# Designing a minibinder against ribonuclease H

The target is ribonuclease H from leotiomyceta: MVYRMEIYVDGGCRGNGQPDAIGTAAAVFAGQYGGLEGFTKVLPQHPAPTNQRAEITAIIIALAHAIAKANGLDARNPRCVQWIYKWTQNGWTNAAGFEVANRDLVEQAVDLDGRLKELGTVRYTWIPRSENEVADRLCNEVMDNL

The starting binder: PSPLGLLLFIAMVLMQEELEGNDELMEELQDFSDRIIDIFEDLIAKGKSAEDFEAALQKMLDKVPEEDKKYFRIFKDVAVQEYERVKRAQ

Predicted complex (target, then binder):
């Protein structure tokens, strides 16, 4: 049985592209009774944070926590992923923002996507910012308290 | 399984700063993405060529207003590249 998870992601960066940029990422898991569980991360200063890197990091946080939760539901399957996902050796390099600067994060997300799909189905849907207020608020709160 | 859904979502997220404030266009791009995924899975299952897949997406792109085509073309290019990768693996 695949347990349904609804996950809202947002990333932001203050001082985008500057040496003192501050990037944050958030993933918020919504429970069926309205409970929320948020996970946040402040991006490392190297490589320098950008809005793009913060957004991809939020997706990575969502995928990693989804895998951990799915594995907790199947406690009798001790198999940890030992194989290396190798399909992206040359990566994406076009104007879609898959440039070299973000390739490391895109490759991480692709690996996690594949691992999560072994445990269930995954669907990605864009929503307006007004419908993503919790994740947006968490990112701003982290940045406000730095 | 193909990471196509993730790749289109990342592309969408990375374009959103340029598209901020245009929710209608963002919704149209989401609809296009969903249709690409459906067509991708259908044509892979039917053993169709990458050229057949690109032609199907091009027909959809031809209906997009010229000023918006650059965003939709990005999705088409990402999807065609992934289709070619899958076909090479077969």
């Amino acid at each position: 049985m695949v347990y349904r998870m609804e996950i809202y992601v947002d990333g932001g960066c203050r001082g985008n592209g500057q040496p003192d940029a501050i990037g944050t990422a958030a993933a918020v898991f919504a429970g069926q009774y309205g409970g929320l569980e948020g996970f946040t991360k402040v991006l490392p200063q190297h490589p320098a944070p950008t809005n793009q890197r913060a957004e991809i990091t939020a997706i990575i946080i969502a995928l990693a926590h989804a895998i951990a939760k799915a594995n907790g539901l199947d406690a009798r399957n001790p198999r940890c992923v030992q194989w290396i996902y190798k399909w992206t050796q040359n990566g994406w390099t076009n104007a879609a923002g898959f440039e070299v600067a973000n390739r490391d994060l895109v490759e991480q997300a692709v690996d996690l996507d594949g691992r999560l799909k072994e445990l269930g189905t995954v669907r990605y849907t864009w929503i307006p910012r007004s419908e993503n207020e919790v994740a947006d608020r968490l990112c701003n709160e982290v940045m406000d308290n730095l | 399984p193909s990471p196509l859904g993730l790749l289109l979502f990342i592309a969408m997220v990375l374009m959103q700063e340029e598209l901020e404030g245009n929710d209608e266009l963002m919704e149209e791009l989401q609809d296009f993405s969903d249709r690409i995924i459906d067509i991708f899975e259908d044509l892979i299952a039917k053993g169709k060529s990458a050229e057949d897949f690109e032609a199907a997406l091009q027909k959809m792109l031809d209906k997009v207003p010229e000023e918006d085509k650059k965003y939709f073309r990005i999705f088409k290019d990402v999807a065609v590249q992934e289709y070619e990768r899958v076909k090479r693996a077969q």

All structures and changes in binding described here are computed predictions, and none was checked by experiment.

Round 1. The binder received I10->E and E20->R. I10, in helix 1, had rested against target F98, and loop residue E20 had formed a salt bridge with target R129. The modelled interface deteriorated sharply. E10 still reached F98, but R20 lost the bridge and the binder shifted. A charge against an aromatic ring, the broken bridge, or both could be responsible.

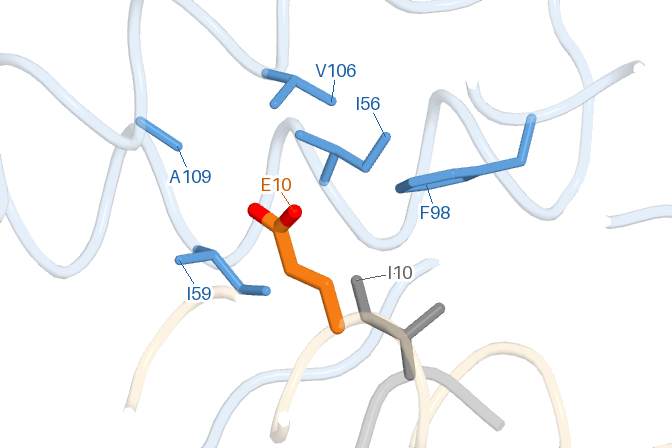
I10->E near target I56, I59 and F98, with the old side chain gray, the new one orange and target residues blue. Here and below, any dashes link polar atoms that lie close in one sampled model; the text follows the consensus of the predictions, so the two can differ.

Round 2. L6->I was paired with E17->N, both in helix 1. L6 had nestled among target A109, V110, D113 and Y124, while E17 grazed target N51. The pair was predicted to be neutral, and the baseline stayed. Both new residues kept those contacts, suggesting that position 6 accepts a similarly sized aliphatic side chain.

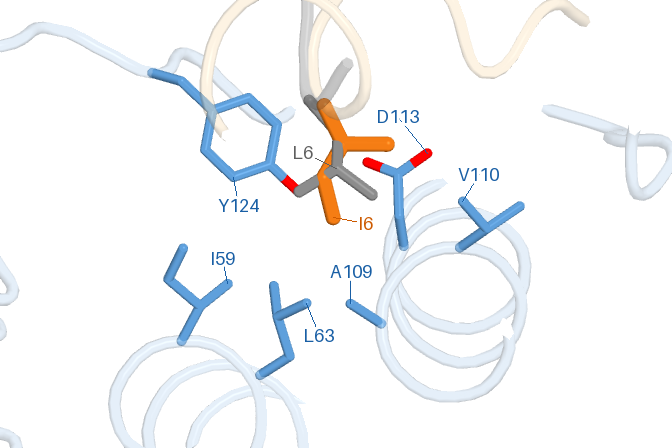
L6->I among target A109, V110, D113 and Y124.

Round 3. Next came L6->R, in that same pocket, and D23->K, where helix 2 had brushed target W126 and P128. The design ranked far lower. It could not be placed reliably on the target, so its contacts are unknown. Burying a charged arginine is a plausible cause, though K23 may have contributed.

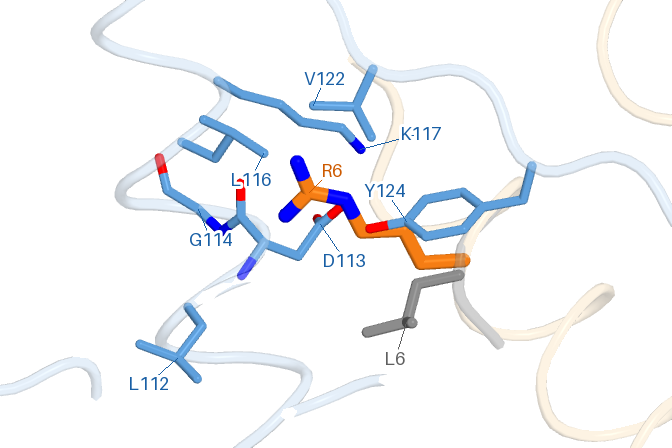
L6->R laid onto the earlier design's pose, near target D113, K117 and Y124.

Round 4. L6->F revisited the pocket by target A109 and Y124, alongside R85->L at a helix 4 position with no lasting contact. The result was a predicted loss. F6 reached further, to target I59 and L63, and L85 skimmed target Y85, but binder P1 and S2 let go of target K117. The larger ring may have pried the binder's N-terminus away.

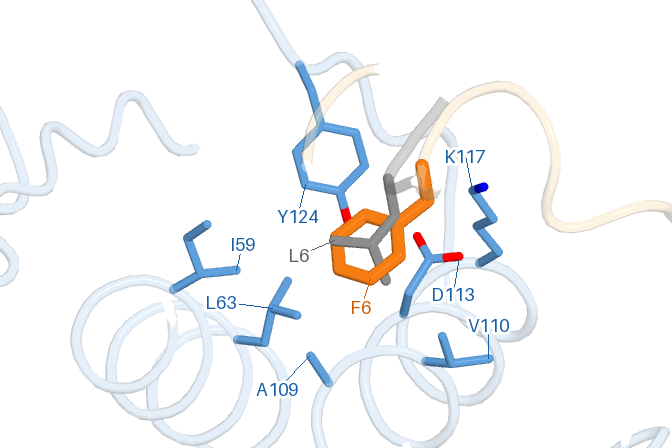
L6->F near target I59, L63, A109 and Y124.

Round 5. The replacements were P3->E and L7->F. P3, in the opening loop, had leaned on target V110, and L7, in helix 1, on target F98. This design was predicted to bind more weakly. E3 stayed by V110, F7 traded F98 for target W92 and V110, and binder P1 left target K117. A looser loop or a redirected side chain could explain it.

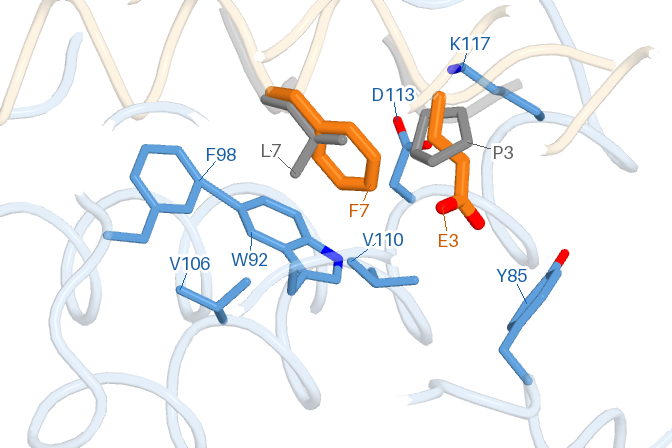
L7->F and P3->E near target W92, F98 and V110.

Round 6. L6->Y was combined with L14->M. L6 had filled the pocket by target A109 and Y124, and L14, further along helix 1, had met target Q52 and G97. A large predicted loss followed, with no dependable binding arrangement. Tyrosine's bulk and hydroxyl probably suit the pocket poorly, although M14 was not tested separately.

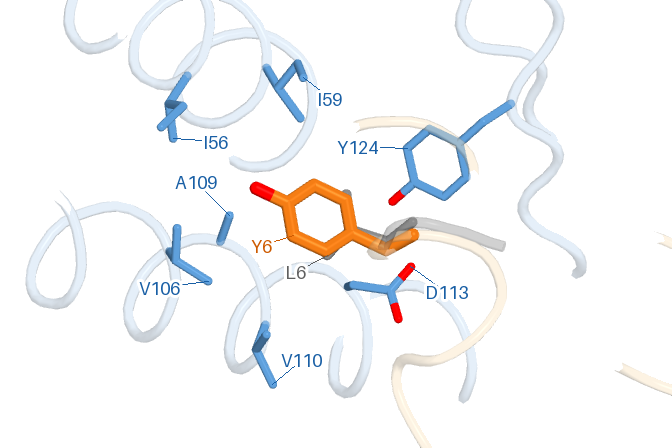
L6->Y near target I59, A109, V110 and Y124.

Round 7. Helix 1 took F9->D and L14->G. F9 had lain against target I59, Y124 and T125, and L14 against target Q52 and G97. The variant ranked far below the baseline. D9 touched target W87 and Y124, while G14 only grazed target W92. Both replacements removed hydrophobic surface, and glycine may also have destabilized the helix.

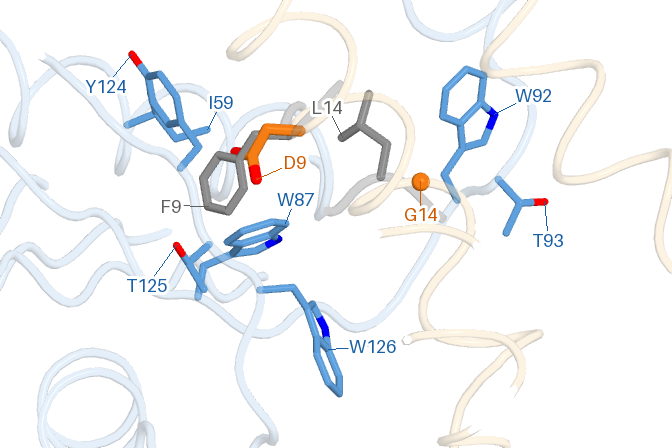
F9->D and L14->G near target I59, W87, W92 and Y124.

Round 8. G5->P and E27->K altered the interface's edge: G5, at the start of helix 1, had brushed target Y124, and E27, in helix 2, target W126. The modelled interface improved, and this became the baseline. P5 lightly met target K117 and Y124, K27 still skimmed W126, and binder Q30 moved from target T125 onto W126. Proline may stiffen the helix's first turn, but neither replacement can be credited alone.

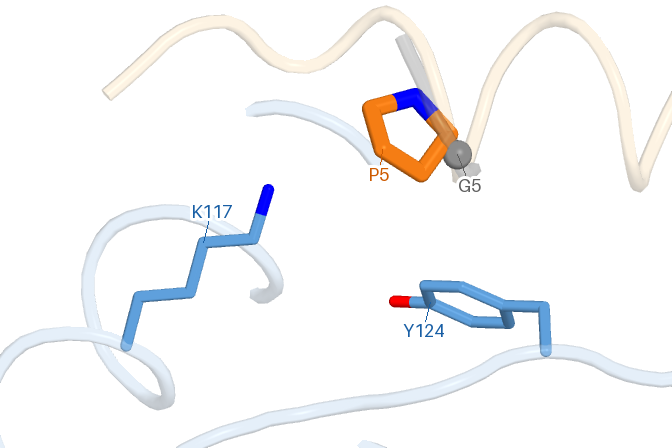
G5->P beside target K117 and Y124.

Round 9. V13->L came with L29->I. V13, in helix 1, had touched target E55, while L29, in helix 2, had no persistent target partner. The ranking was essentially unchanged, and neither was kept. L13 reached target I59 instead, seemingly a better chemical match, yet the pair showed no net benefit.

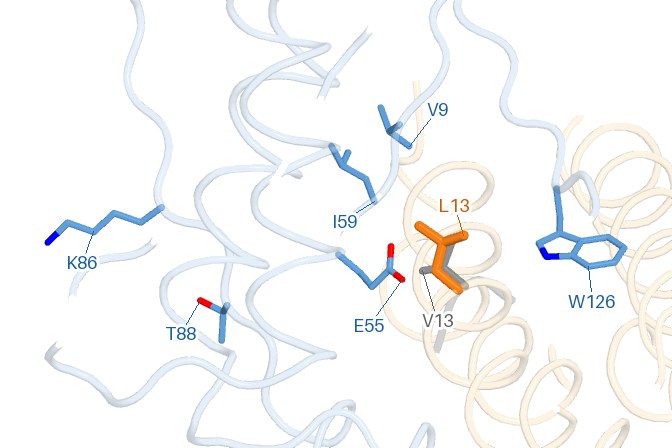
V13->L near target E55, I59 and W126.

Round 10. Helix 2 received K27->L and Q30->P. K27 had skimmed target W126, while Q30 lay against that residue and hydrogen-bonded to its backbone. The pair was predicted to be deleterious. L27 lost contact and P30 hardly reached W126, although binder F9 now met it. Proline cannot make glutamine's hydrogen bond and probably strained the helix.

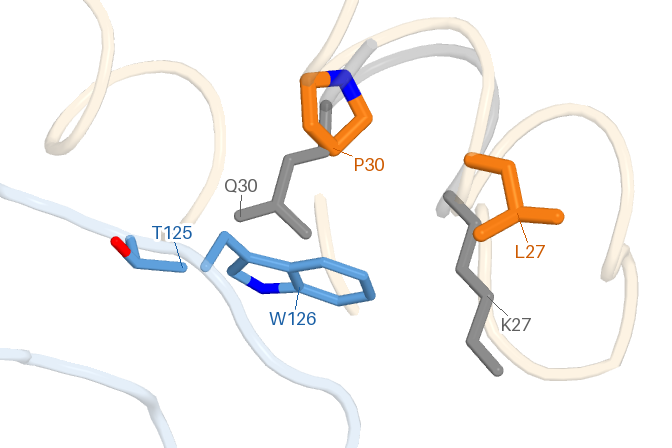
Q30->P and K27->L beside target T125 and W126.

Round 11. P3->N and V13->N replaced residues that had rested on target V110 and E55, respectively. Predicted binding became much weaker. N3 kept V110 and added a hydrogen bond to target D113, but N13 only brushed target E55 and I59, and binder Q30 no longer lay against target W126. The new bond apparently could not offset losing the proline, the nonpolar valine, or both.

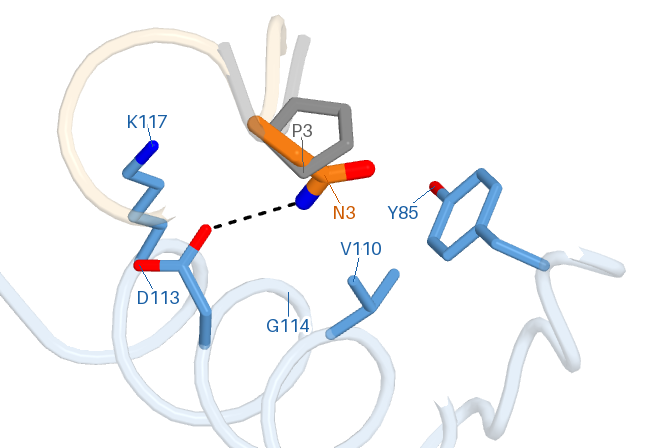
P3->N near target V110, D113 and K117.

Round 12. V13->L returned, now with D34->F. V13 had contacted target E55, and D34, in helix 2, had stayed clear of the target. This was a predicted gain, and both replacements joined the baseline. L13 again met target I59, F34 grazed target Y124 and T125, and binder Q30 regained T125. Given round 9, F34 or the combination probably mattered, perhaps by extending the nonpolar surface.

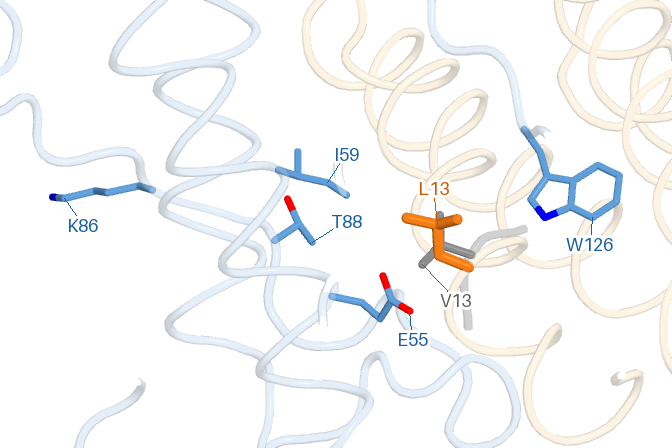
V13->L near target E55, I59 and T88.

Round 13. The binder took M26->Y and D77->H. M26, in helix 2, had pressed against target W126, and D77, in helix 4, had brushed target T93. The modelled interface deteriorated badly. Y26 kept W126 and H77 lost contact, while binder D23 left W126 and binder I74 left target A96. A rigid ring may fit less well than methionine, though H77 could also be responsible.

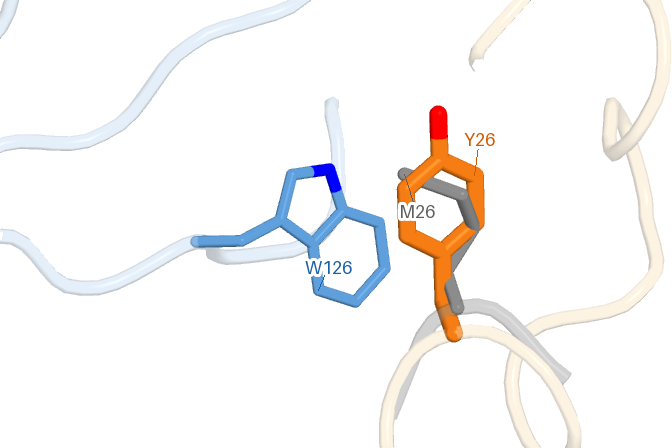
M26->Y beside target W126.

Round 14. E20->P, in a loop, was paired with F72->H, in helix 4. Neither old residue held a lasting target contact in this baseline. The design ranked about level and was not adopted. The new residues also stayed off the target, while binder E17 formed a salt bridge with target R129. Position 20 therefore seemed dispensable for contact by this stage.

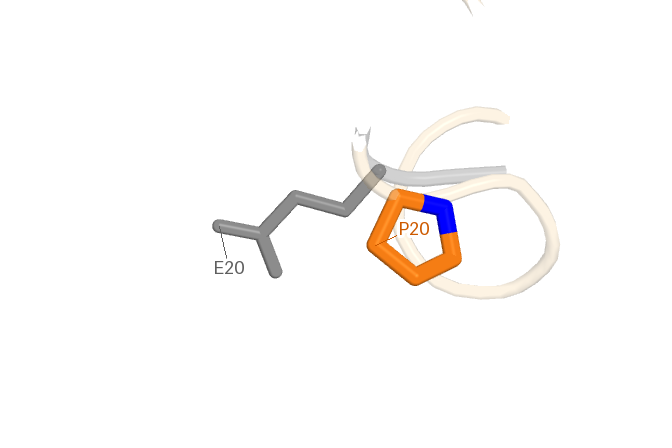
E20->P, with no target residue close enough to be drawn.

Round 15. L14->F came with K63->E. L14 had sat against target Q52 and G97, and K63, in helix 3, had no regular target partner. Predicted binding hardly changed, so the baseline stood. F14 added target I56 and W92, but binder I10 lost I56 and binder I74 lost target A96. The ring seems to have redistributed contacts without a net gain.

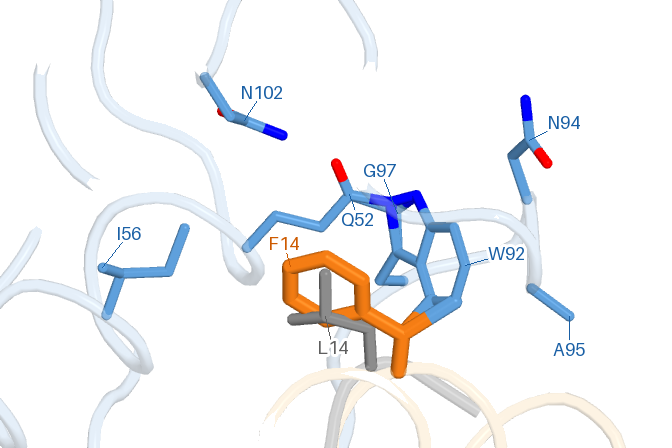
L14->F among target Q52, I56, W92 and G97.

Round 16. Helix 1 received L14->V and Q16->Y. L14 had touched target Q52 and G97, and Q16 had hydrogen-bonded to target W126. The variant ranked lower. V14 retained both partners, whereas Y16 lay against W126 without the hydrogen bond. That missing bond is a likely cause, though valine's smaller size may also count.

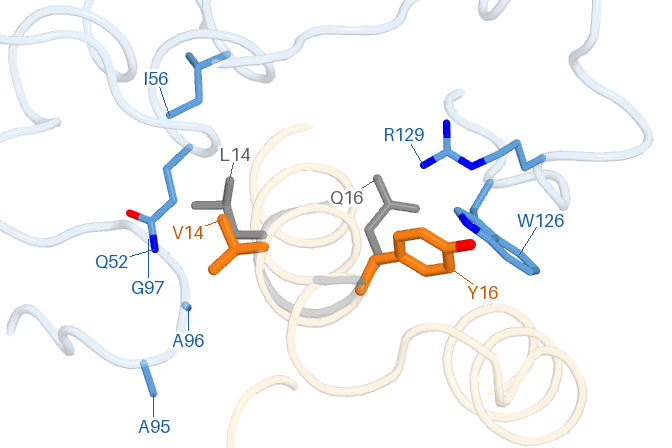
L14->V and Q16->Y near target Q52, G97 and W126.

Round 17. The replacements were A11->E and Q81->E. A11, in helix 1, had met target F98, and Q81, in helix 4, had hydrogen-bonded to the backbone of target G91 and W92. The modelled interface deteriorated. Neither glutamate held the target, and binder I10 and V78 also lost F98. Charge probably suits this aromatic patch poorly, and glutamate cannot donate hydrogen bonds as glutamine does.

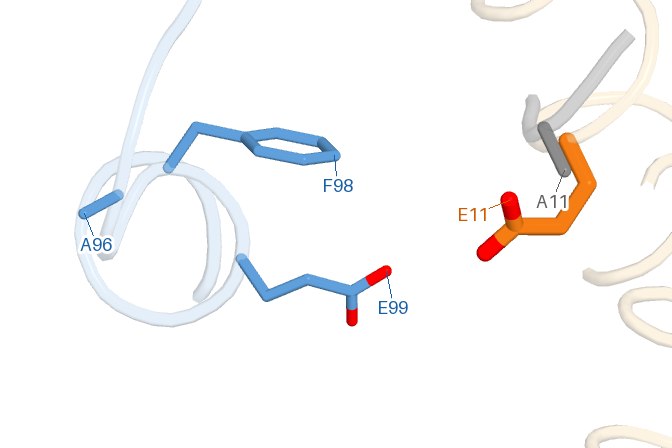
A11->E near target A96, F98 and E99.

The best design was the round 12 baseline, carrying G5->P, E27->K, V13->L and D34->F. It ranked far above the start, with a confidently predicted interface.

Its sequence: PSPLPLLLFIAMLLMQEELEGNDELMKELQDFSFRIIDIFEDLIAKGKSAEDFEAALQKMLDKVPEEDKKYFRIFKDVAVQEYERVKRAQ

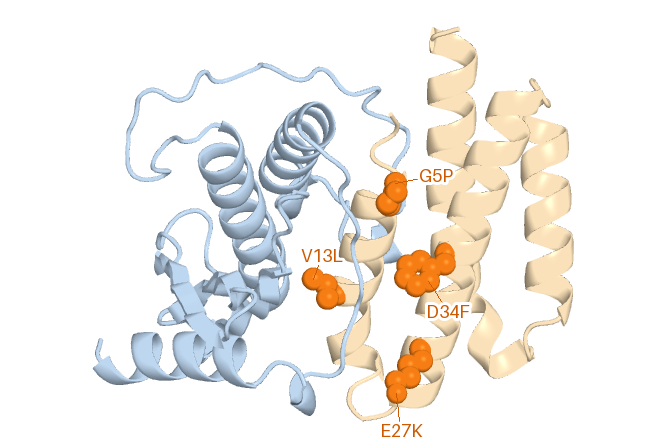
The final complex, with the target pale blue, the binder pale orange and side chains that differ from the start as orange spheres.

Against this target, the predictions favor a largely nonpolar face on binder helix 1. Position 6 suits leucine or isoleucine in the pocket formed by target A109, V110, D113 and Y124. Binder F9 and L13 cover target I59, while binder L7, I10, A11 and V78 surround target F98. Position 14 accommodates leucine or phenylalanine beside target Q52 and G97.

Target W126 is the other hub, with binder F9, M12 and M26 against it and binder Q16 and Q30 supplying hydrogen bonds. Binder Q81 holds the target backbone at G91 and W92. The predictions also favor keeping binder P3, and adding P5 with K27 and L13 with F34.

Because every round changed two residues, the warnings remain inferences. The models argue against aromatic or charged residues at binder position 6, acids at 9, 10 or 11, asparagine at 13, glycine at 14, tyrosine at 26, and giving up the glutamines at 16, 30 and 81.